# Binding the helical face of the exodeoxyribonuclease 7 small subunit

The surface in question is a helical face of the exodeoxyribonuclease 7 small subunit from Burkholderiales, rich in leucine and bordered by charged side chains. A 77-residue minibinder covers it with its first and third helices and a loop. All structures and binding effects here come from evaluating computer models of the interface, not from measurement.

Target: MPPRKTASPPLPATYGEAVAQLEQIVSGLESGQLPLEDLLGQYQRGAQLLAFCRERLQAVEEQVRRLDGDVLRPLTQGDEA

Starting binder: MDRRERRRIRRRMKRTFRRIIDEFLQFPDFLPDEVVEIVRRAKRLLERGDDDEEDIEEFRRYLIGLLKLFIRALRRR

Here is the predicted structure of the unmutated complex.
């Protein structure tokens, strides 16, 4: 796992990395030492990470739904009403 | 930084906090009821609150608590 201390981090590559970065956001917010502009940045990063997590969880739910005969494409033809 | 710029930043923080609350409300049905209740309380704060420094500090406290509970819920899964 490479260190990433030299530049602003992009969106995480994995769900687990997103969770770890959210933990870093919490630590920064708890410190109470951030200037107002940096605090805004923490809020914005938090929103970004949450949206990423939501999209990942929704994508998993959609795939499970498709495998189980989802609402969009039931396994049997012609049961749409 | 002058007063107008600080107010603009606070306004952006309120909007970002609202986006965060909306994200929580759109998550799949995995959040514990107690997390959902705290999210709804934070939403009520947003609806009645302004963007002064006391409100921004209260948003920060809610954000910290929500993120901690969210991370805990995710790790239990």
């Amino acid at each position: 796992m490479p260190p990433r201390k030299t530049a602003s981090p992009p969106l995480p590559a994995t769900y687990g990395e997103a969770v770890a970065q959210l933990e870093q956001i919490v630590s920064g917010l708890e410190s109470g030492q951030l200037p107002l502009e940096d605090l805004l940045g923490q809020y914005q990063r938090g929103a970004q990470l949450l949206a990423f997590c939501r999209e990942r969880l929704q994508a998993v739910e959609e795939q499970v739904r498709r495998l189980d005969g989802d609402v969009l494409r039931p396994l049997t033809q012609g049961d749409e009403a | 930084m002058d007063r107008r710029e600080r107010r603009r930043i606070r306004r952006r923080m309120k909007r970002t906090f609202r986006r965060i609350i909306d994200e929580f409300l759109q998550f799949p049905d995995f959040l514990p009821d107690e997390v959902v209740e705290i999210v709804r309380r934070a939403k009520r704060l947003l609806e009645r609150g302004d963007d002064d420094e006391e409100d921004i500090e209260e948003f920060r406290r809610y954000l910290i608590g929500l993120l901690k509970l969210f991370i805990r819920a995710l790790r239990r899964r």

Mutations are always in the binder, and the residues they contact are the target's. Each mutant is built on, and compared with, the best design so far, initially the starting binder.

## Contacts along the two helices

In helix 1, Ile9 rests on the target's Leu36, Glu37 and Leu40, and Arg19 grazes Ala47. In helix 3, Arg75 forms a salt bridge with the target's Glu23. Does the Ile9Arg, Arg19Glu, Arg75Ala mutant hold the target more tightly?

Seemingly not; its predicted grip loosens greatly, and no reliable pose emerges. Putting a charge against leucines and removing a salt bridge could both contribute.

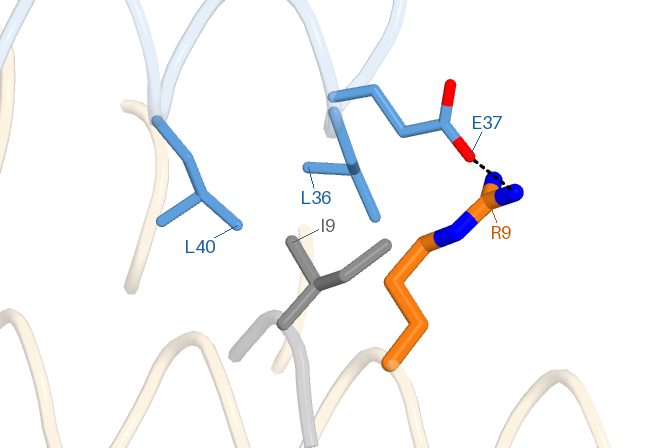
Ile9Arg beside the target's Leu36, Glu37 and Leu40, with the old side chain gray, the new one orange and target residues blue. Each close-up shows one of several predicted models, with close polar atoms joined by dashes; only those that persist from model to model count as bonds in the text.

Phe24Arg changes a helix 1 ring lying on the target's Leu50, and Arg75Trp changes the partner of the target's Glu23. Is the result a gain, a loss or neutral?

A large predicted loss, without a dependable pose. Arginine probably suits the leucine poorly, and tryptophan cannot supply the lost charge.

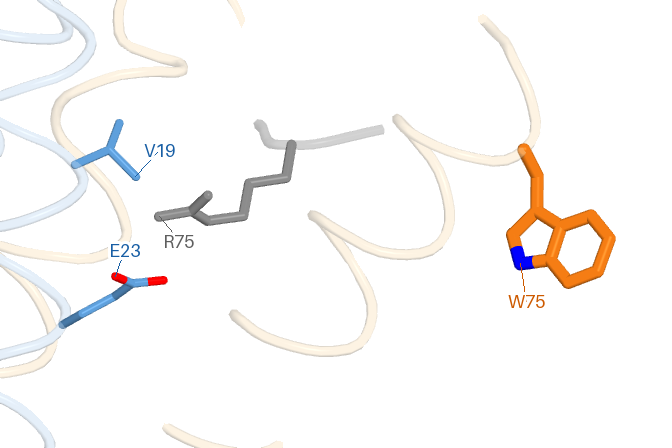
Arg75Trp near the target's Val19 and Glu23, with the mutant laid onto the earlier pose.

In helix 3, Leu63 touches the target's Leu29 and Tyr43, and Ile64 touches Leu29 and Glu30. Does Leu63Phe with Ile64Trp raise affinity?

No, predicted affinity falls sharply, and the binder's placement becomes uncertain. Two neighboring rings may be too bulky for the space around the target's Leu29.

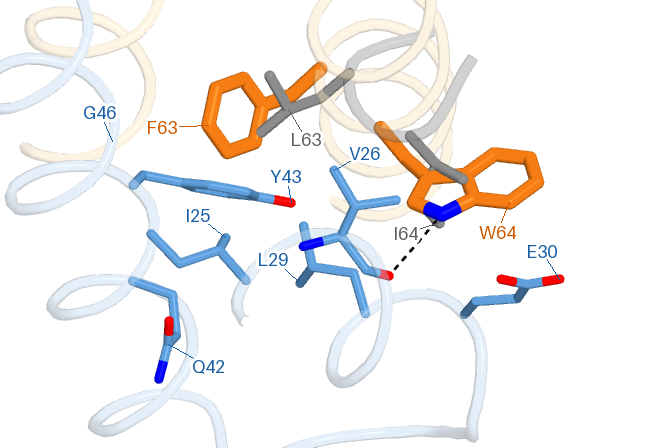
Leu63Phe and Ile64Trp amid target residues including Val26, Leu29, Glu30 and Tyr43.

## The loop and the interface margins

Phe30, in the loop, leans on the target's Leu57. Lys68, in helix 3, lies against Val26 and forms a salt bridge with Glu30. Does Phe30Met with Lys68Tyr tighten the hold?

Seemingly not; the modelled grip loosens. Met30 keeps the target's Leu57 and reaches Glu61, but Tyr68 only brushes Val26. The missing salt bridge is a plausible cause.

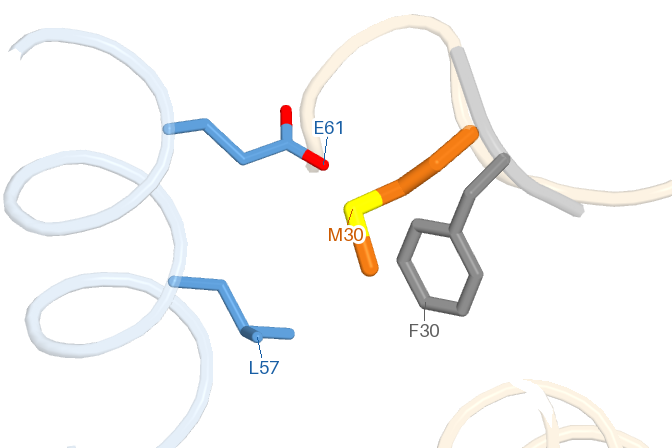
Phe30Met beside the target's Leu57 and Glu61.

Phe30Tyr alters the same ring on the target's Leu57, while Phe59Val alters a helix 3 ring on Tyr43. Is this a gain, a loss or neutral?

A predicted loss. Tyr30 retains its contact, but Val59 has no steady partner. Among other shifts, the binder's Arg6 leaves the target's Leu36, and Arg60 gives up Leu39 and a backbone hydrogen bond to Tyr43, though it now packs against that residue. Valine may be too short to cover the tyrosine.

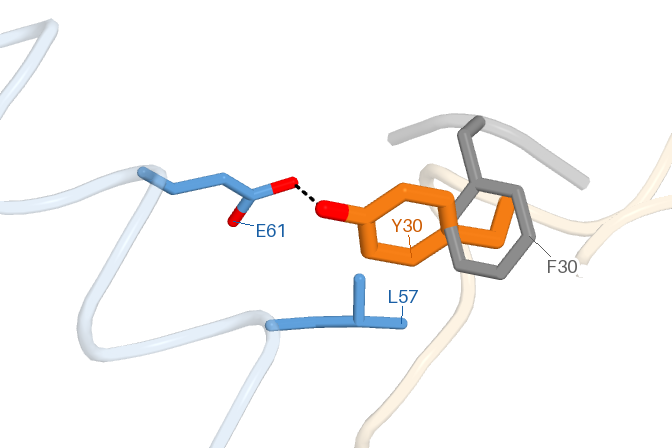
Phe30Tyr beside the target's Leu57 and Glu61.

In helix 1, Arg12 touches the target's Leu40, and Arg19 skims Ala47. Are Arg12Gln and Arg19Gln together affinity-raising?

No, predicted affinity is about unchanged, so the starting binder stays. Gln12 still meets the target's Leu40, while Gln19 makes no lasting contact. Neither positive charge appears essential.

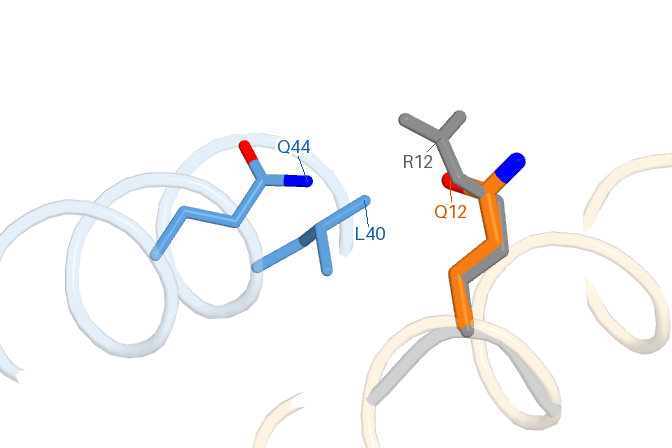
Arg12Gln beside the target's Leu40 and Gln44.

## The face of helix 1

Met13 sits among the target's Leu36, Leu39, Leu40 and Tyr43, and Phe17 also touches Tyr43. Does the Met13Leu, Phe17Glu mutant hold on more tightly?

Seemingly yes; predicted binding improves, and this becomes the best design so far. Leu13 keeps all but the target's Leu36, and Glu17 still meets Tyr43. The binder's Glu23 gains Leu50, while Met1 loses Glu37, Ile20 loses Leu50 and Arg60 loses its backbone hydrogen bond to Tyr43. These contacts do not explain the gain. Leucine's lower flexibility might help, but neither mutation is tested alone.

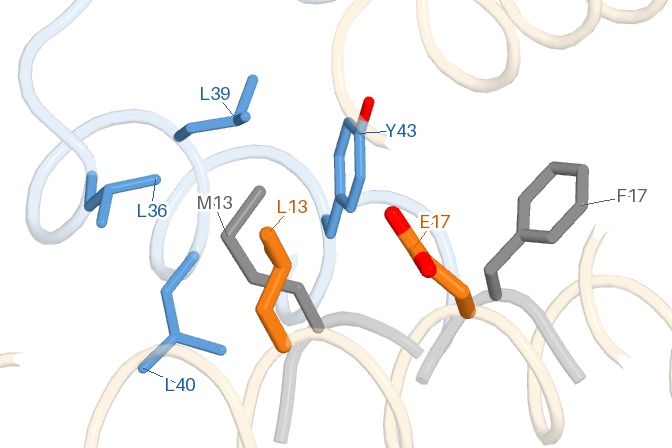
Met13Leu and Phe17Glu against the target's Leu36, Leu39, Leu40 and Tyr43.

Arg19 now rests on the target's Ala47, and the loop's Phe27 spans Cys53, Arg54 and Leu57. Is Arg19Phe with Phe27Gln a gain, a loss or neutral?

A large computed loss. Phe19 keeps the target's Ala47, but Gln27 retains only Arg54, and the binder's Glu23 slips off Leu50. A polar amide probably covers the cysteine and leucine poorly.

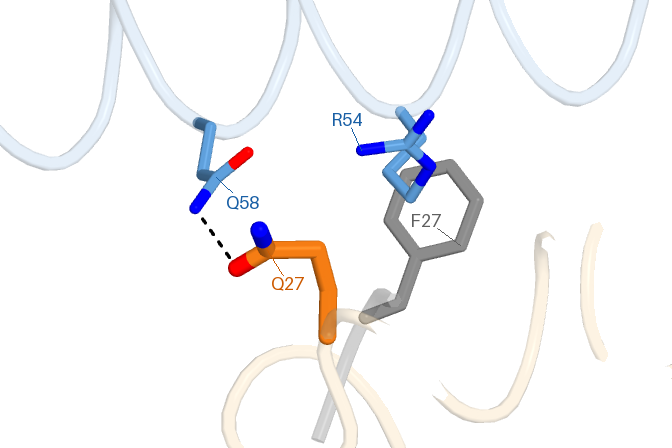
Phe27Gln near the target's Arg54 and Gln58, with the old binder laid onto the new pose.

Arg12 lies on the target's Leu40, and Ile20 on Tyr43 and Ala47. Does Arg12Trp with Ile20Leu increase affinity?

No, it greatly reduces predicted affinity, leaving no trustworthy pose. Tryptophan may crowd the site, or leucine's different branching may fit badly against the target's Ala47.

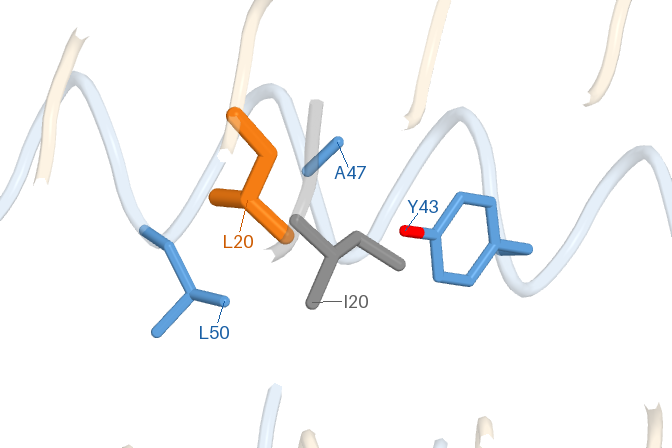
Ile20Leu near the target's Tyr43, Ala47 and Leu50.

Leu13 contacts the target's Leu39, Leu40 and Tyr43. The binder's Glu23 touches Leu50 and Ala51 and pairs with Arg54. Does Leu13Phe with Glu23Gly strengthen the grip?

Seemingly not; the predicted grip is far looser and the pose unresolved. Glycine removes the salt bridge and tends to destabilize helices, while phenylalanine may overfill the leucine's space.

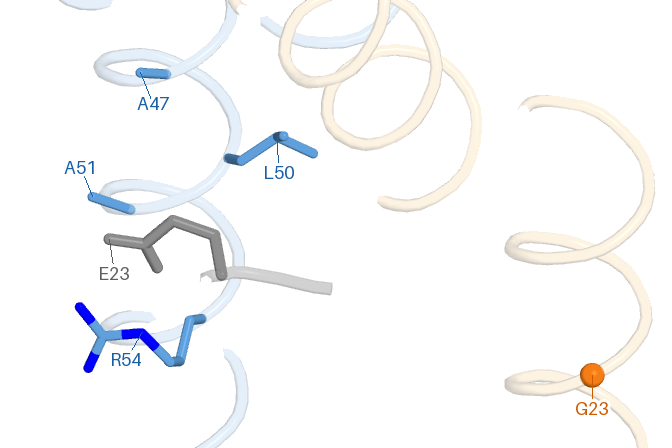
Glu23Gly near the target's Ala47, Leu50, Ala51 and Arg54, with the mutant laid onto the earlier pose.

Glu23Lys changes that same partner of the target's Arg54, and Phe27Tyr changes the ring over Cys53, Arg54 and Leu57. Is the effect a gain, a loss or neutral?

A large predicted loss, with no convincing pose. Lysine would face a like charge, and the added hydroxyl may be awkward on a largely nonpolar patch.

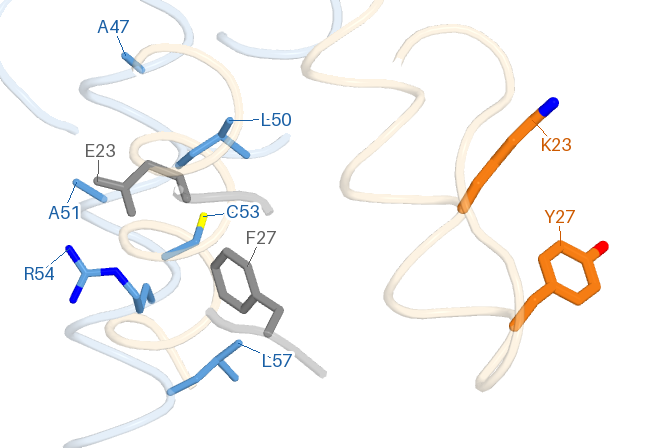
Glu23Lys and Phe27Tyr near the target's Leu50, Cys53, Arg54 and Leu57, with the mutant laid onto the earlier pose.

## Helix 3 and the surrounding contacts

Ile64 lies against the target's Leu29 and Glu30, and Leu74, also in helix 3, against Val19. Is Ile64Tyr with Leu74Ala a gain-of-affinity pair?

No, computed affinity drops steeply. Tyr64 keeps both partners and Ala74 touches the target's Tyr15 and Val19, though the binder's Leu63 leaves Leu29. The contacts say little about so large a drop; alanine may simply bury too little surface.

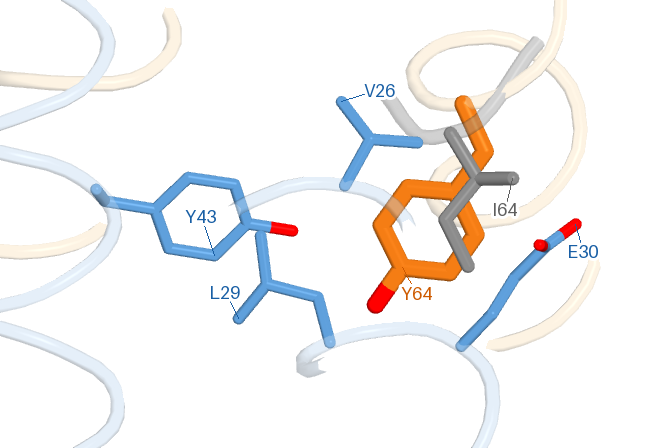
Ile64Tyr among the target's Val26, Leu29, Glu30 and Tyr43.

Phe24 covers the target's Leu50. In helix 3, Ile71 touches the target's Leu22 and Glu23, and Arg75 touches Val19 while bridging to that glutamate. Does the Phe24Ile, Ile71His, Arg75Val mutant hold more firmly?

Seemingly not; predicted binding is much weaker, with no credible pose. This is another setback involving loss of Arg75, but the smaller residue 24 or more polar residue 71 could also be responsible.

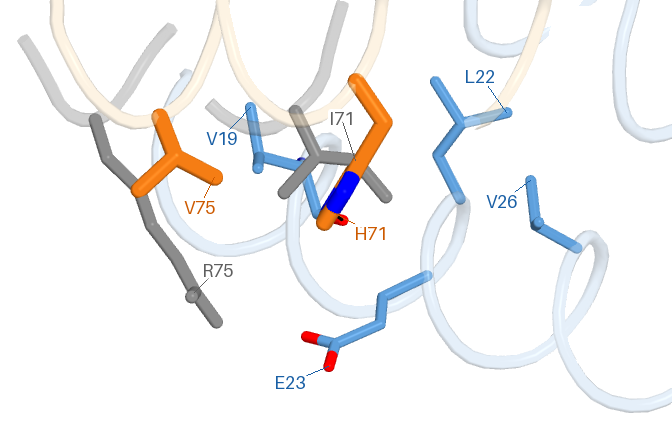
Ile71His and Arg75Val near the target's Val19, Leu22, Glu23 and Val26.

Leu13 meets the target's Leu39, Leu40 and Tyr43; Ile20 meets Tyr43 and Ala47; Ile64 meets Leu29 and Glu30. Do Leu13Phe, Ile20Met and Ile64Asp give a gain, a loss or neither?

A large predicted loss, and the complex cannot be placed reliably. Aspartate would put a negative charge beside the target's Glu30 and Leu29, and the helix 1 mutations may disturb a close fit.

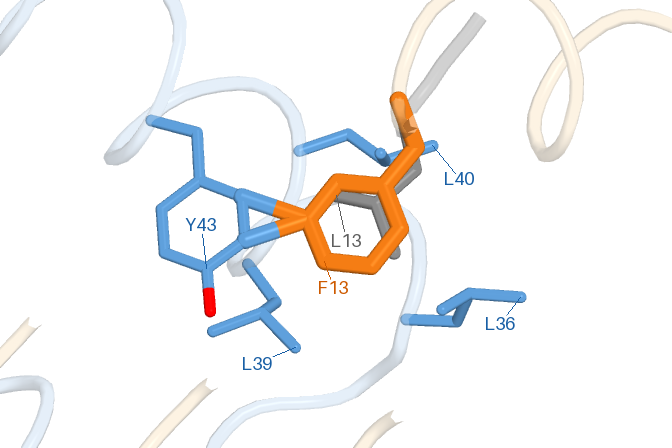
Leu13Phe among the target's Leu36, Leu39, Leu40 and Tyr43.

Phe30 touches the target's Leu57, and Leu67, in helix 3, touches Val26. Does Phe30Leu with Leu67Tyr improve affinity?

No, modelled affinity stays similar, and the pair is not kept. Leu30 retains the target's Leu57, Tyr67 adds Leu22 and Leu50, and the binder's Ile71 gains Val19. However, Leu63 loses the target's Leu29 and Phe70 loses Cys53, so the changes may cancel.

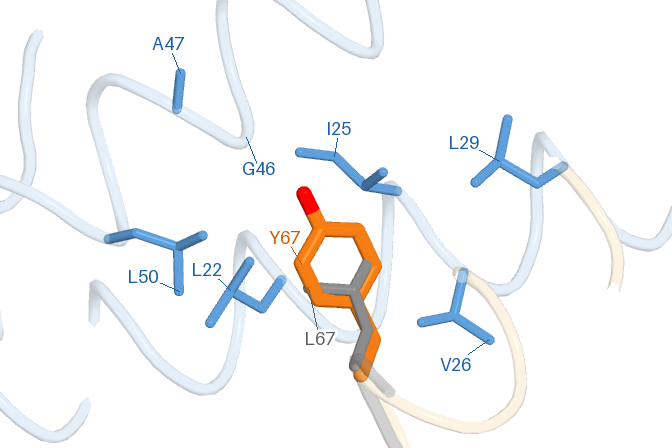
Leu67Tyr amid target residues including Leu22, Val26, Leu29 and Leu50.

Arg19 and Ile20 both contact the target's Ala47, and Ile20 also contacts Tyr43. Does Arg19Asp with Ile20Asn secure a tighter hold?

Seemingly not; the predicted hold weakens greatly, and no firm pose remains. Both replacements are short, polar and relatively poor helix formers, and asparagine probably cannot reproduce isoleucine's fit.

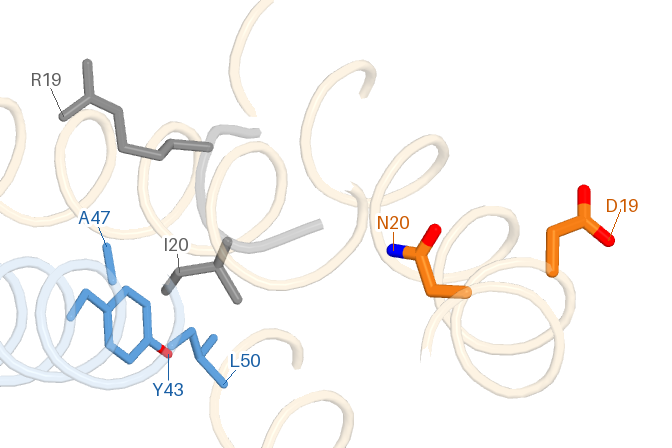
Arg19Asp and Ile20Asn near the target's Tyr43, Ala47 and Leu50, with the mutant laid onto the earlier pose.

Arg12 rests on the target's Leu40, Leu63 on Leu29 and Tyr43, and Leu74 on Val19. Are Arg12Tyr, Leu63Lys and Leu74Lys together a gain, a loss or neutral?

A large computed loss, with the pose in doubt. The likeliest cost is burying lysine charges against nonpolar side chains, though the ring at position 12 may contribute.

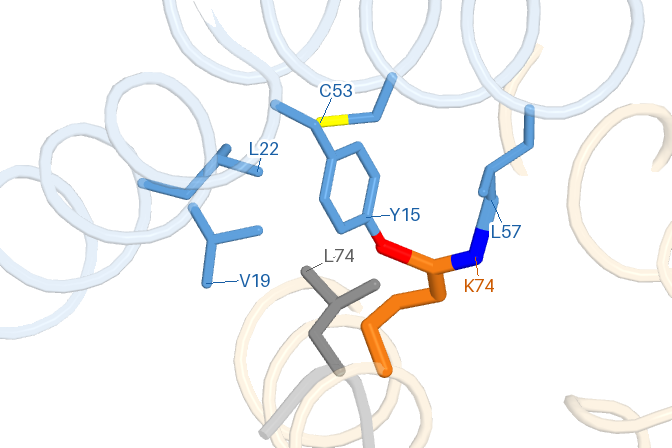
Leu74Lys near the target's Tyr15, Val19, Leu22, Cys53 and Leu57.

In the loop, Phe27 covers the target's Cys53, Arg54 and Leu57, while Asp29 has no regular partner. Leu74 touches the target's Val19. Do Phe27Met, Asp29His and Leu74Tyr raise affinity?

Yes, predicted affinity improves, and all three are kept. Met27 adds the target's Leu50 to its former partners, His29 grazes Glu61, and Tyr74 covers Tyr15 and Val19. The binder's Pro28 gains Leu57, Leu67 gains Leu50 and Ile71 gains Val19, which Arg75 leaves. Flexible methionine and broad tyrosine may cover these patches better, and dropping aspartate may ease repulsion from the target's Glu61. Their separate shares are unknown.

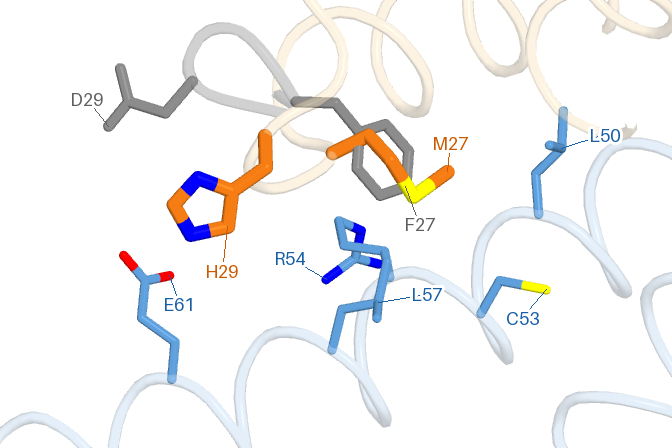
Phe27Met and Asp29His beside the target's Leu50, Cys53, Arg54, Leu57 and Glu61.

## What this target wants from a binder

The best design overall carries Met13Leu, Phe17Glu, Phe27Met, Asp29His and Leu74Tyr. It is predicted to bind far better than the starting binder, with a confidently modelled interface.

Final binder: MDRRERRRIRRRLKRTERRIIDEFLQMPHFLPDEVVEIVRRAKRLLERGDDDEEDIEEFRRYLIGLLKLFIRAYRRR

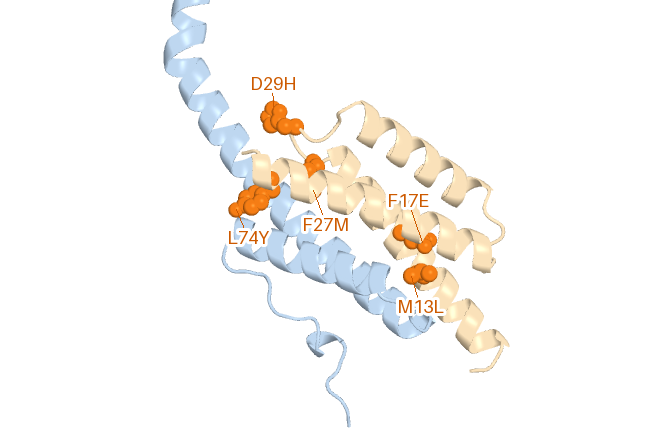
The final complex, with the target pale blue, the binder pale orange and side chains that differ from the start as orange spheres.

Because mutations come in groups, the preferences at individual positions are inferences. The predictions favor closely fitted nonpolar side chains along helix 1: Ile9 and Leu13 on the target's Leu40 and its neighbors, Ile20 on Tyr43 and Ala47, and Phe24 on Leu50. In the loop, they favor Met27 spanning the target's Leu50, Cys53, Arg54 and Leu57. Along helix 3, the binder's Phe59, Leu63, Ile64, Leu67, Phe70, Ile71 and Tyr74 supply the hydrophobic and aromatic cover for the target's Tyr43, Leu29, Val26, Leu22, Val19 and Tyr15.

They also favor three charge pairs: the binder's Glu23 with the target's Arg54, Lys68 with the target's Glu30, and Arg75 with the target's Glu23. Every mutant that removes one fares worse. Binder positions 12 and 19 appear to tolerate glutamine, 17 glutamate, 30 leucine and 67 tyrosine.

The predictions argue against charges at binder positions 9, 24, 63, 64 and 74, rings at 12, 13, 63 and 64, and small side chains at 59 and 74. They also disfavor replacing Ile20, or putting glutamine or tyrosine at position 27.